# Side-chain changes at the interface of a minibinder with Csm2

The starting design is an 89-residue minibinder that sets three helices against a largely helical surface of its target, the CRISPR system Cms protein Csm2 from Epsilonproteobacteria.

Target sequence: MIVLNLKEDKELLNETAKEWAEKIKRTKKTQVRNFYDKVLELEEKIKKEDFDDVLPFIKMLNSKVAYAVNRRVASREFQEMIESCIKQIDTKEKFNTFKLFFEAVIGFYKGE

Starting binder sequence: PSEEELEGLSPKERELALFWRPSRLMQRLDPAYDIVMALARGFRRILRERGLARSEEDEERKVDRFRSIVIDILEAIVIEEDEEERRRQ

Computed backbone of the complex, before any changes:
Amino acid sequence: MIVLNLKEDKELLNETAKEWAEKIKRTKKTQVRNFYDKVLELEEKIKKEDFDDVLPFIKMLNSKVAYAVNRRVASREFQEMIESCIKQIDTKEKFNTFKLFFEAVIGFYKGE
Amino acid sequence: PSEEELEGLSPKERELALFWRPSRLMQRLDPAYDIVMALARGFRRILRERGLARSEEDEERKVDRFRSIVIDILEAIVIEEDEEERRRQ
């Protein structure tokens, strides 16, 4: 269970992220990088626009990860990670926490 | 998406399509993934025709392993070609 709240999970950016990096190891590194790059683009969009206008763009991560899983280049664990996080993102603060979590996961990620 | 696919979209729909346009690398990788899927189908057919799998579960495991390995190979080739093209430009 991923909780996008640093006060509720003090290990979110450490042990929780490390565990998820292992869980998503079957997802190809090109895909992990591709998704993180989009998270960075979404962050820039949130800085320029009202969060409520960007939220539909953020939620499209769910359809994009489903496509990657169907192409066998992303694992179901990666889809689970993305979908679990996206359903919690209803504020700019939650998005920022998600970005930090994803960054931490990448820091531990080795792939196969 | 192409200019033809963008034509007729509302301003918001057009913005969504352009934002989610695949990166240059992803645009090159997508055709390679189609090749992998075709190769995996061919490999599965050979396994069945030649009786080289012990069960349906063993067949699926072999196909999955094959697909994963070939993805790695084709990604490496595509990435190398993309880097070479950048150096020429």
């Amino acid at each position: 269970m991923i909780v996008l709240n640093l006060k509720e999970d003090k290990e979110l950016l450490n042990e929780t992220a490390k565990e998820w990096a292992e869980k998503i190891k079957r997802t190809k590194k090109t895909q992990v990088r591709n998704f993180y790059d989009k998270v960075l683009e979404l962050e820039e969009k949130i800085k320029k626009e009202d969060f409520d206008d960007v939220l539909p763009f953020i939620k499209m991560l769910n359809s994009k990860v489903a496509y990657a899983v169907n192409r066998r280049v992303a694992s179901r664990e990666f889809q689970e990670m993305i979908e679990s996080c996206i359903k919690q993102i209803d504020t700019k603060e939650k998005f920022n926490t998600f970005k930090l979590f994803f960054e931490a996961v990448i820091g531990f990620y080795k792939g196969e | 998406p192409s200019e033809e696919e963008l034509e007729g979209l509302s301003p918001k729909e057009r913005e969504l399509a352009l934002f989610w346009r695949p990166s240059r690398l992803m645009q090159r990788l997508d055709p390679a993934y189609d090749i992998v899927m075709a190769l995996a189908r061919g490999f599965r057919r050979i396994l069945r025709e030649r009786g080289l799998a012990r069960s349906e579960e063993d067949e699926e495991r072999k196909v999955d392993r094959f697909r994963s390995i070939v993805i790695d190979i084709l990604e490496a080739i595509v990435i190398e070609e993309d880097e070479e093209e950048r150096r020429r430009q």

Helix 1 of the binder places L16, F19 and W20 on a patch formed by target L42, F57, M60, L61 and nearby lysines, while binder E15 pairs with target K45. Helix 2 presents D30 and D34 to target R71. On helix 3, S68, I71 and D72 gather around target K28, and E75 hydrogen-bonds to target T30.

Structures and outcomes alike are computed, with each effect judged by a structure prediction model's interface score and nothing measured in the laboratory. Each mutant is made from, and compared with, the best design so far.

## 1. L29→V and D72→S

Predicted affinity falls sharply with L29→V and D72→S. In the starting design, L29 rests against target T30 and D72 forms a salt bridge with target K28. The shorter valine and uncharged serine may weaken both contacts, but the mutant cannot be placed reliably on the target.

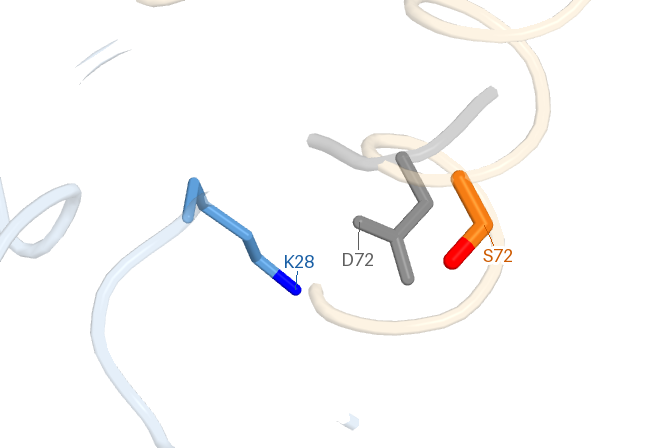
Binder D72→S beside target K28, with the old side chain gray, the new one orange and the target blue. The close-ups each come from a single predicted structure, whose polar contacts are dashed; the discussion ignores those that don't recur across predictions.

## 2. D30→E and D72→E

Lengthening two acids, through D30→E and D72→E, is predicted to be deleterious. Binder E30 keeps a backbone hydrogen bond to target R71 but loses the salt bridge. E72 no longer pairs with target K28, and the bond from the binder's S68 backbone to that lysine also disappears. Since charge is conserved, the cost probably lies in geometry.

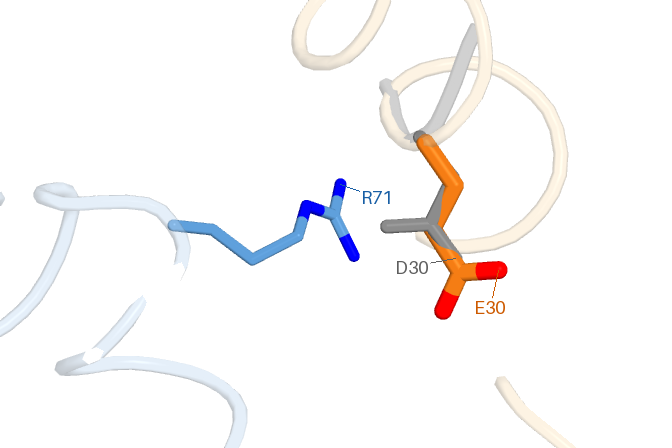
Binder D30→E beside target R71.

## 3. L16→F, S23→E and R67→K

The mutant carrying L16→F, S23→E and R67→K is far inferior by the score. Beforehand, L16 lies on target F57, the loop residue S23 grazes target N34, and R67 lies against target R72. No dependable arrangement emerges afterwards, so the contacts cannot identify which change is responsible.

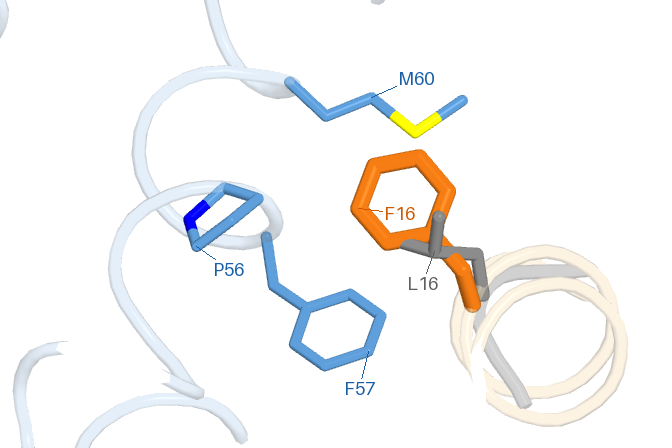
Binder L16→F with target P56, F57 and M60.

## 4. E15→F

The calculation strongly disfavors E15→F. The glutamate, on helix 1, forms a salt bridge with target K45 and touches target F57, whereas the mutant has no well-defined docking position. Phenylalanine removes the charge and adds a bulky ring, either of which could be the cause.

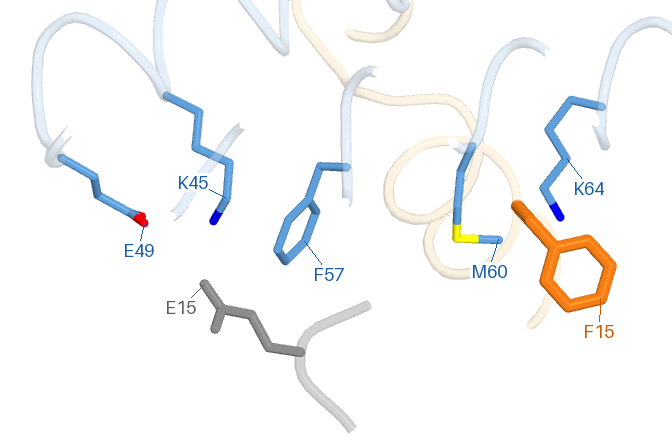
Binder E15→F, overlaid on the earlier design's pose, with target K45, E49, F57, M60 and K64.

## 5. E15→D

E15→D is predicted to be neutral and is not carried forward. Aspartate preserves the salt bridge with target K45, the contact with target F57 and the proximity to the like-charged target E49. Together with the preceding mutant, this suggests that an acid suits the position and that its exact length matters little.

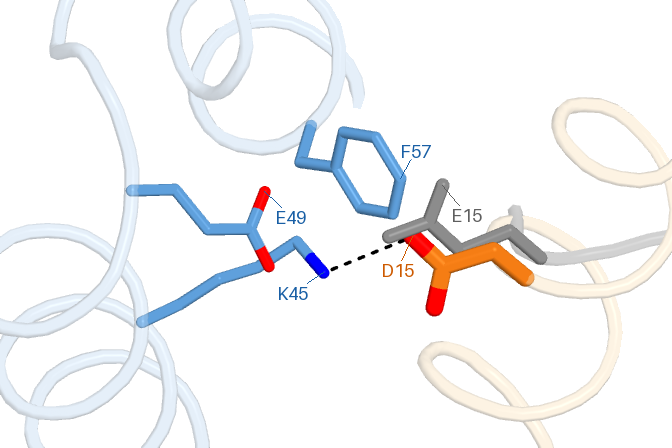
Binder E15→D with target K45, E49 and F57.

## 6. L16→M

Predicted affinity rises with L16→M, and this mutant becomes the best design so far. Where leucine contacts only target F57, methionine also reaches target P56. Its unbranched, flexible side chain plausibly follows this nonpolar surface more closely while keeping the position hydrophobic.

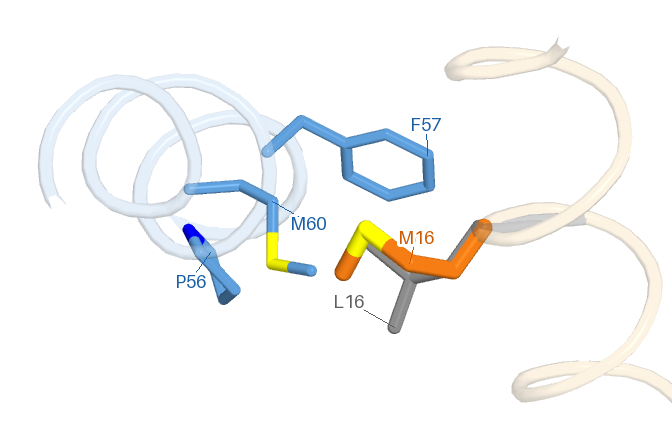
Binder L16→M with target P56, F57 and M60.

## 7. D30→E, M37→F and I69→R

The combination of D30→E, M37→F and I69→R is superior by the score, and all three are carried forward. On helix 2, E30 retains the salt bridge with target R71 and trades its backbone hydrogen bond for packing and a hydrogen bond with target Y67. F37 covers target R71 and R72, where methionine met only R72. Position 69 makes no persistent contact before or after.

An aromatic face against arginines is a plausible gain, as is the longer reach of glutamate, but neither is isolated. D30→E makes different contacts in mutant 2, so its behavior appears to depend on the accompanying changes.

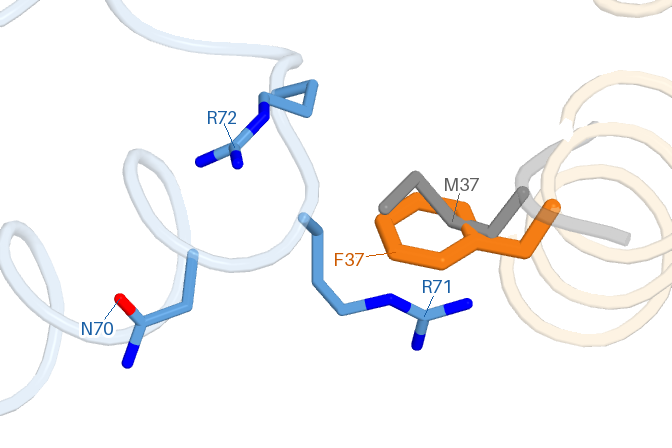
Binder M37→F with target N70, R71 and R72.

## 8. F19→L

With F19→L, the design is expected to be a much weaker binder. Leucine keeps the backbone hydrogen bond to target K38 and still meets target E41 and L42, but no longer reaches target K45 or F57. Binder E15 also loses contact with target F57, and binder M16 with target P56. New contacts, including a salt bridge from binder K12 to target D53, do not compensate. The phenyl ring seems to help seat its neighbors on helix 1.

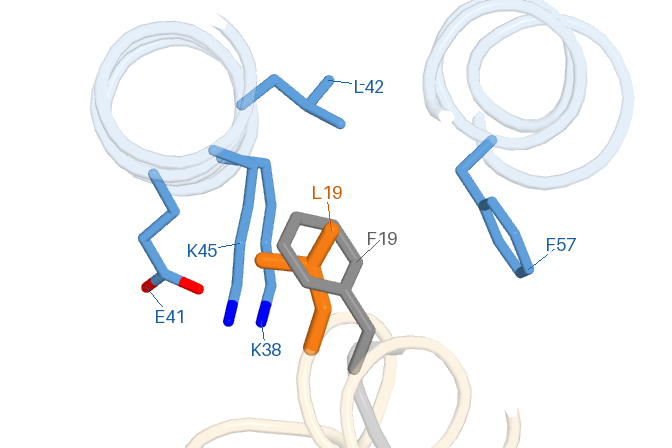
Binder F19→L with target K38, E41, L42, K45 and F57.

## 9. I71→F and D72→W

Introducing I71→F and D72→W on helix 3 is predicted to be highly deleterious. F71 touches target K28 and V73 as isoleucine did, but W72 finds no lasting partner. Target K28 loses its salt bridge and both hydrogen bonds with binder S68. Disruption of this polar network is the likely cause, though either ring could contribute.

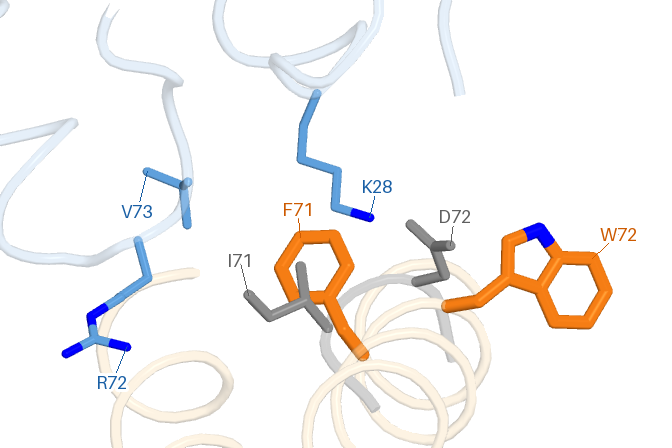
Binder I71→F and D72→W with target K28, R72 and V73.

## 10. V36→A and I71→T

The calculation favors V36→A with I71→T, and both enter the best design so far. Position 36 has no stable target contact in either form. T71 stays against target K28 but gives up target V73, while binder Y33 regains the hydrogen bond to target Q31 seen at the start. Smaller side chains may let the helices settle differently, although the contacts explain the gain only in part.

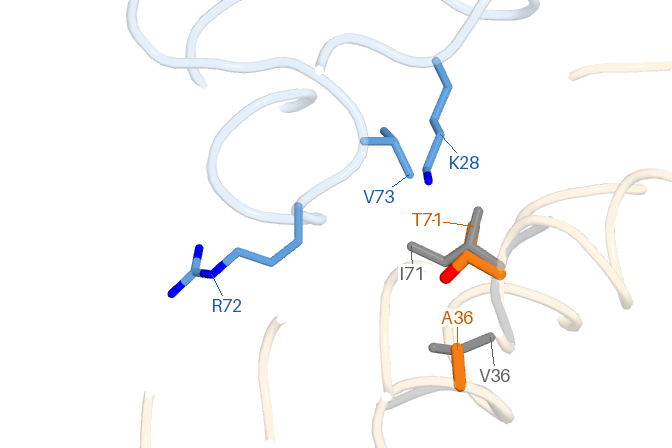
Binder I71→T and V36→A with target K28, R72 and V73.

## 11. M16→R, D34→S and F37→L

Predicted affinity falls steeply when M16→R, D34→S and F37→L are combined. M16 by now spans target P56, F57 and M60, of which arginine keeps only F57. At target R71, S34 offers a hydrogen bond in place of a salt bridge, and L37 loses the ring's contact. Target F57 also loses its contact with binder E15 and its hydrogen bond with binder W20. A charge on the nonpolar patch and a looser hold on target R71 may both count.

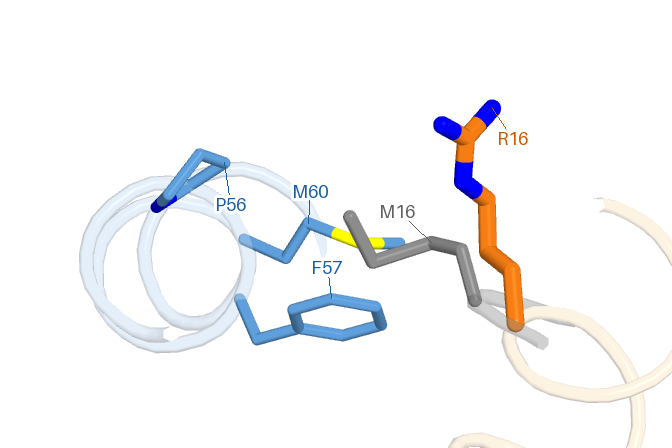
Binder M16→R with target P56, F57 and M60.

## 12. R67→H

R67→H is inferior by the score. Histidine stays against target R72 and removes a close approach of two positive charges, and binder D64 gains a salt bridge with that same arginine. These shifts look helpful, so the contacts do not account for the result.

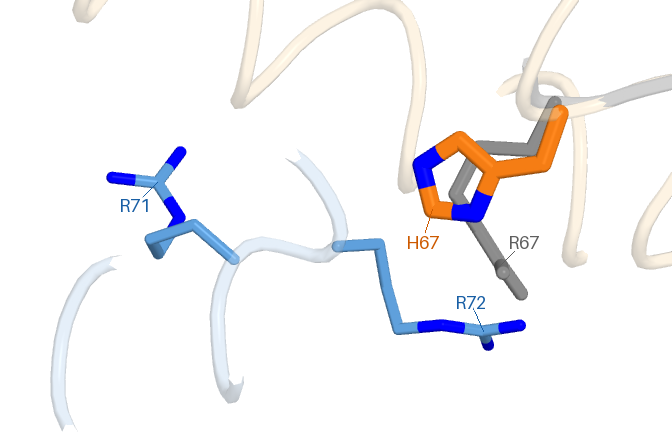
Binder R67→H with target R71 and R72.

## 13. E7→A, F37→M and T71→I

Predicted affinity is essentially unchanged by E7→A, F37→M and T71→I, and none is retained. Loop position 7 has no regular target partner. The other two changes restore starting residues, with M37 losing target R71 and I71 recovering target V73. Their effects may cancel, or F37 and T71 may contribute less than the changes they arrived with.

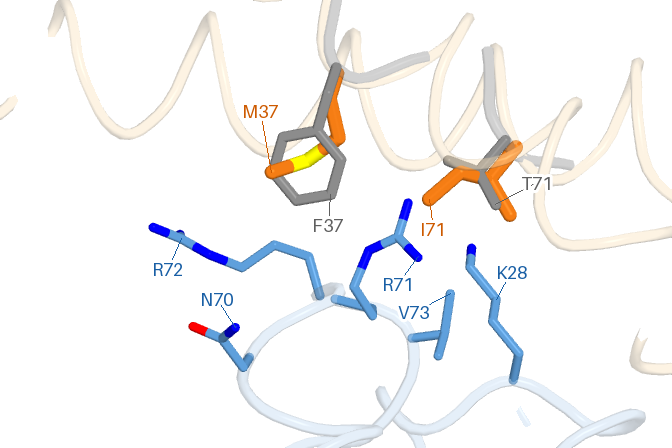
Binder F37→M and T71→I with target K28, N70, R71, R72 and V73.

## 14. E30→R

The charge reversal E30→R is expected to give a weaker binder. The salt bridge with target R71 disappears, along with the hydrogen bond and packing to target Y67. The new arginine instead sits close to the positive charge of target R71, which supports a preference for an acid here.

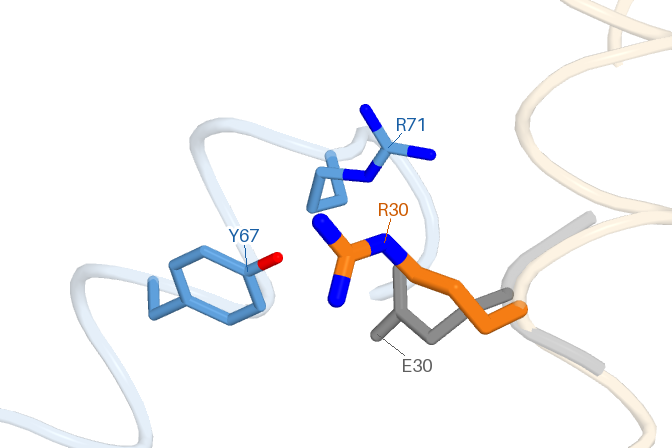
Binder E30→R with target Y67 and R71.

## 15. W20→F, F37→D and S68→D

Together, W20→F, F37→D and S68→D are disfavored by the calculation. Lacking the indole NH, F20 loses the hydrogen bond to the backbone of target F57. It also leaves target K38 and L61, lying against target M60, S63 and K64. Binder D37 and D68 form salt bridges with target R71 and K28 respectively, but D68 nears the acidic target E112, and binder Y33 loses its bond to target Q31. The added ion pairs apparently fail to offset these costs.

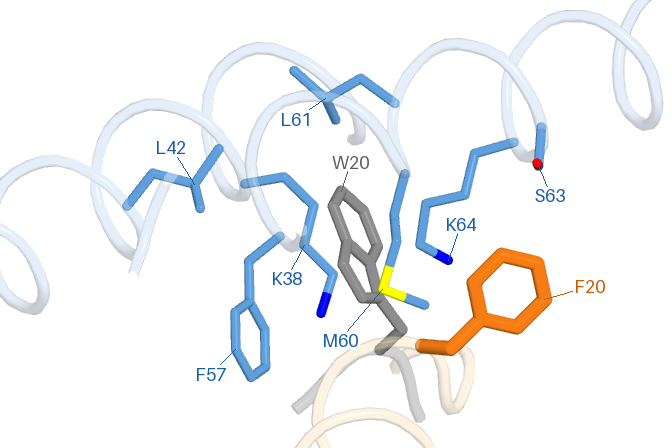
Binder W20→F with target K38, L42, F57, M60, L61, S63 and K64.

## 16. F19→L and E75→Y

A large fall in predicted affinity follows F19→L and E75→Y. These replace the ring spanning target K38, E41, L42, K45 and F57, and the acid bonded to target T30. The resulting complex is too uncertain to interpret. Because F19→L alone is very costly in mutant 8, little can be inferred about the tyrosine.

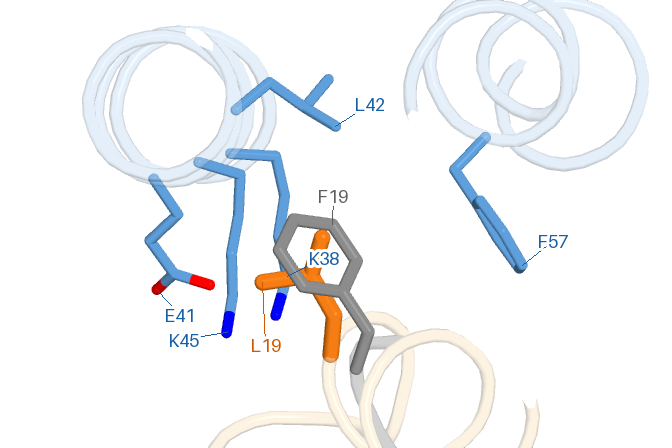
Binder F19→L with target K38, E41, L42, K45 and F57.

## 17. E15→R, D72→Y and E75→P

The set E15→R, D72→Y and E75→P is predicted to be severely deleterious. The three acids engage target K45, K28 and T30 respectively, and the mutant finds no convincing placement. Repulsion from target K45, loss of the pairing with target K28 and distortion of helix 3 by proline are all possible contributors.

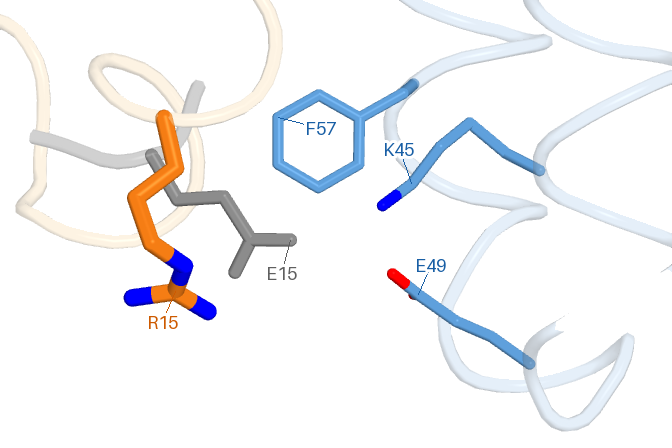
Binder E15→R with target K45, E49 and F57.

## 18. E15→S, F19→Y and F37→H

By the score, the mutant with E15→S, F19→Y and F37→H is far inferior. S15 reduces the salt bridge with target K45 to a hydrogen bond, and Y19 no longer lies against target K38, K45 or F57. Binder M16 loses target P56 and M60, and binder W20 loses its bond to target F57. H37 keeps both arginine contacts and adds a hydrogen bond to the backbone of target R71. The damage thus seems to lie on helix 1, where the tyrosine hydroxyl may fit poorly.

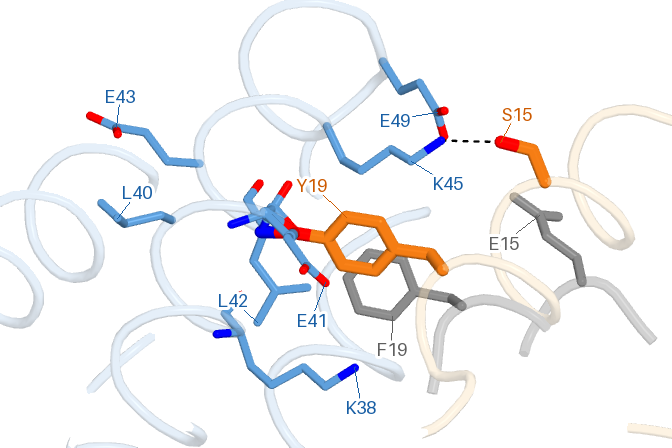
Binder F19→Y and E15→S with target K38, L40, E41, L42, E43, K45 and E49.

## 19. E30→W, E75→P and I79→V

A much weaker binder is expected from E30→W, E75→P and I79→V. Before the changes, E30 engages target Y67 and R71, E75 bonds to target T30, and I79 only brushes that threonine. The mutant's position is unresolved, but losing an acid beside an arginine and placing proline in a helix are both plausible costs.

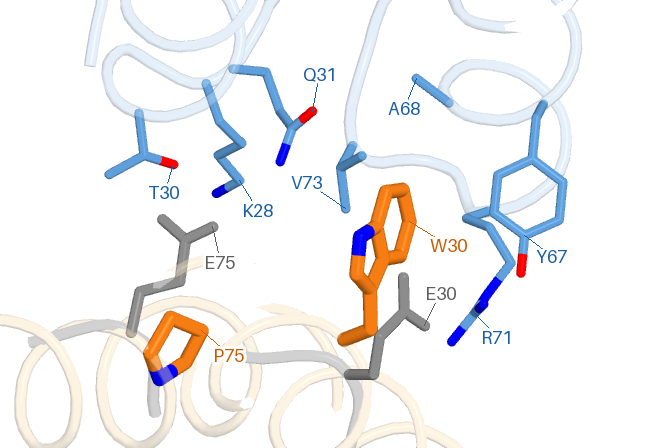
Binder E30→W and E75→P with target K28, T30, Q31, Y67, A68, R71 and V73.

## The resulting design and the preferences of Csm2

The best design overall is mutant 10, which carries L16→M, D30→E, V36→A, M37→F, I69→R and I71→T. It is far superior to the start by the score, and its interface is predicted with confidence.

Final binder sequence: PSEEELEGLSPKEREMALFWRPSRLMQRLEPAYDIAFALARGFRRILRERGLARSEEDEERKVDRFRSRVTDILEAIVIEEDEEERRRQ

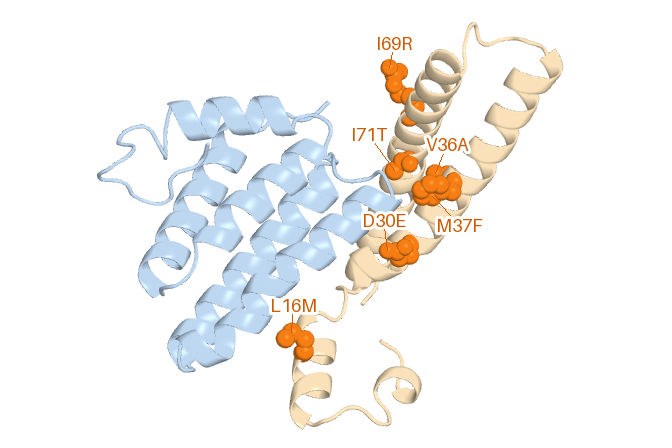
The final complex, with the target pale blue, the binder pale orange and side chains that differ from the start as orange spheres.

On binder helix 1, the predictions favor a closely fitted hydrophobic group around target F57: methionine at 16, phenylalanine at 19 and tryptophan at 20. Single changes support the first two, whereas the evidence for tryptophan comes from a combined mutant.

Around this patch, they favor acids facing the target's basic residues. Either glutamate or aspartate serves at binder position 15, opposite target K45, while binder E30 and D34 pair with target R71. Binder D72, assisted by S68, holds target K28, and binder E75 bonds to target T30. Every mutant replacing D72 or E75 is inferior, although neither is changed alone. Binder positions 37 and 71 appear more tolerant, with the phenylalanine and threonine pair faring about as well as methionine and isoleucine.

The calculation disfavors leucine at binder position 19, phenylalanine at 15, arginine at 30 and histidine at 67. Combined mutants also caution against a charge at 16, tyrosine at 19, bulky rings at 72 and proline at 75. In these predictions, new salt bridges elsewhere do not make up for disturbing the aromatic contacts of helix 1.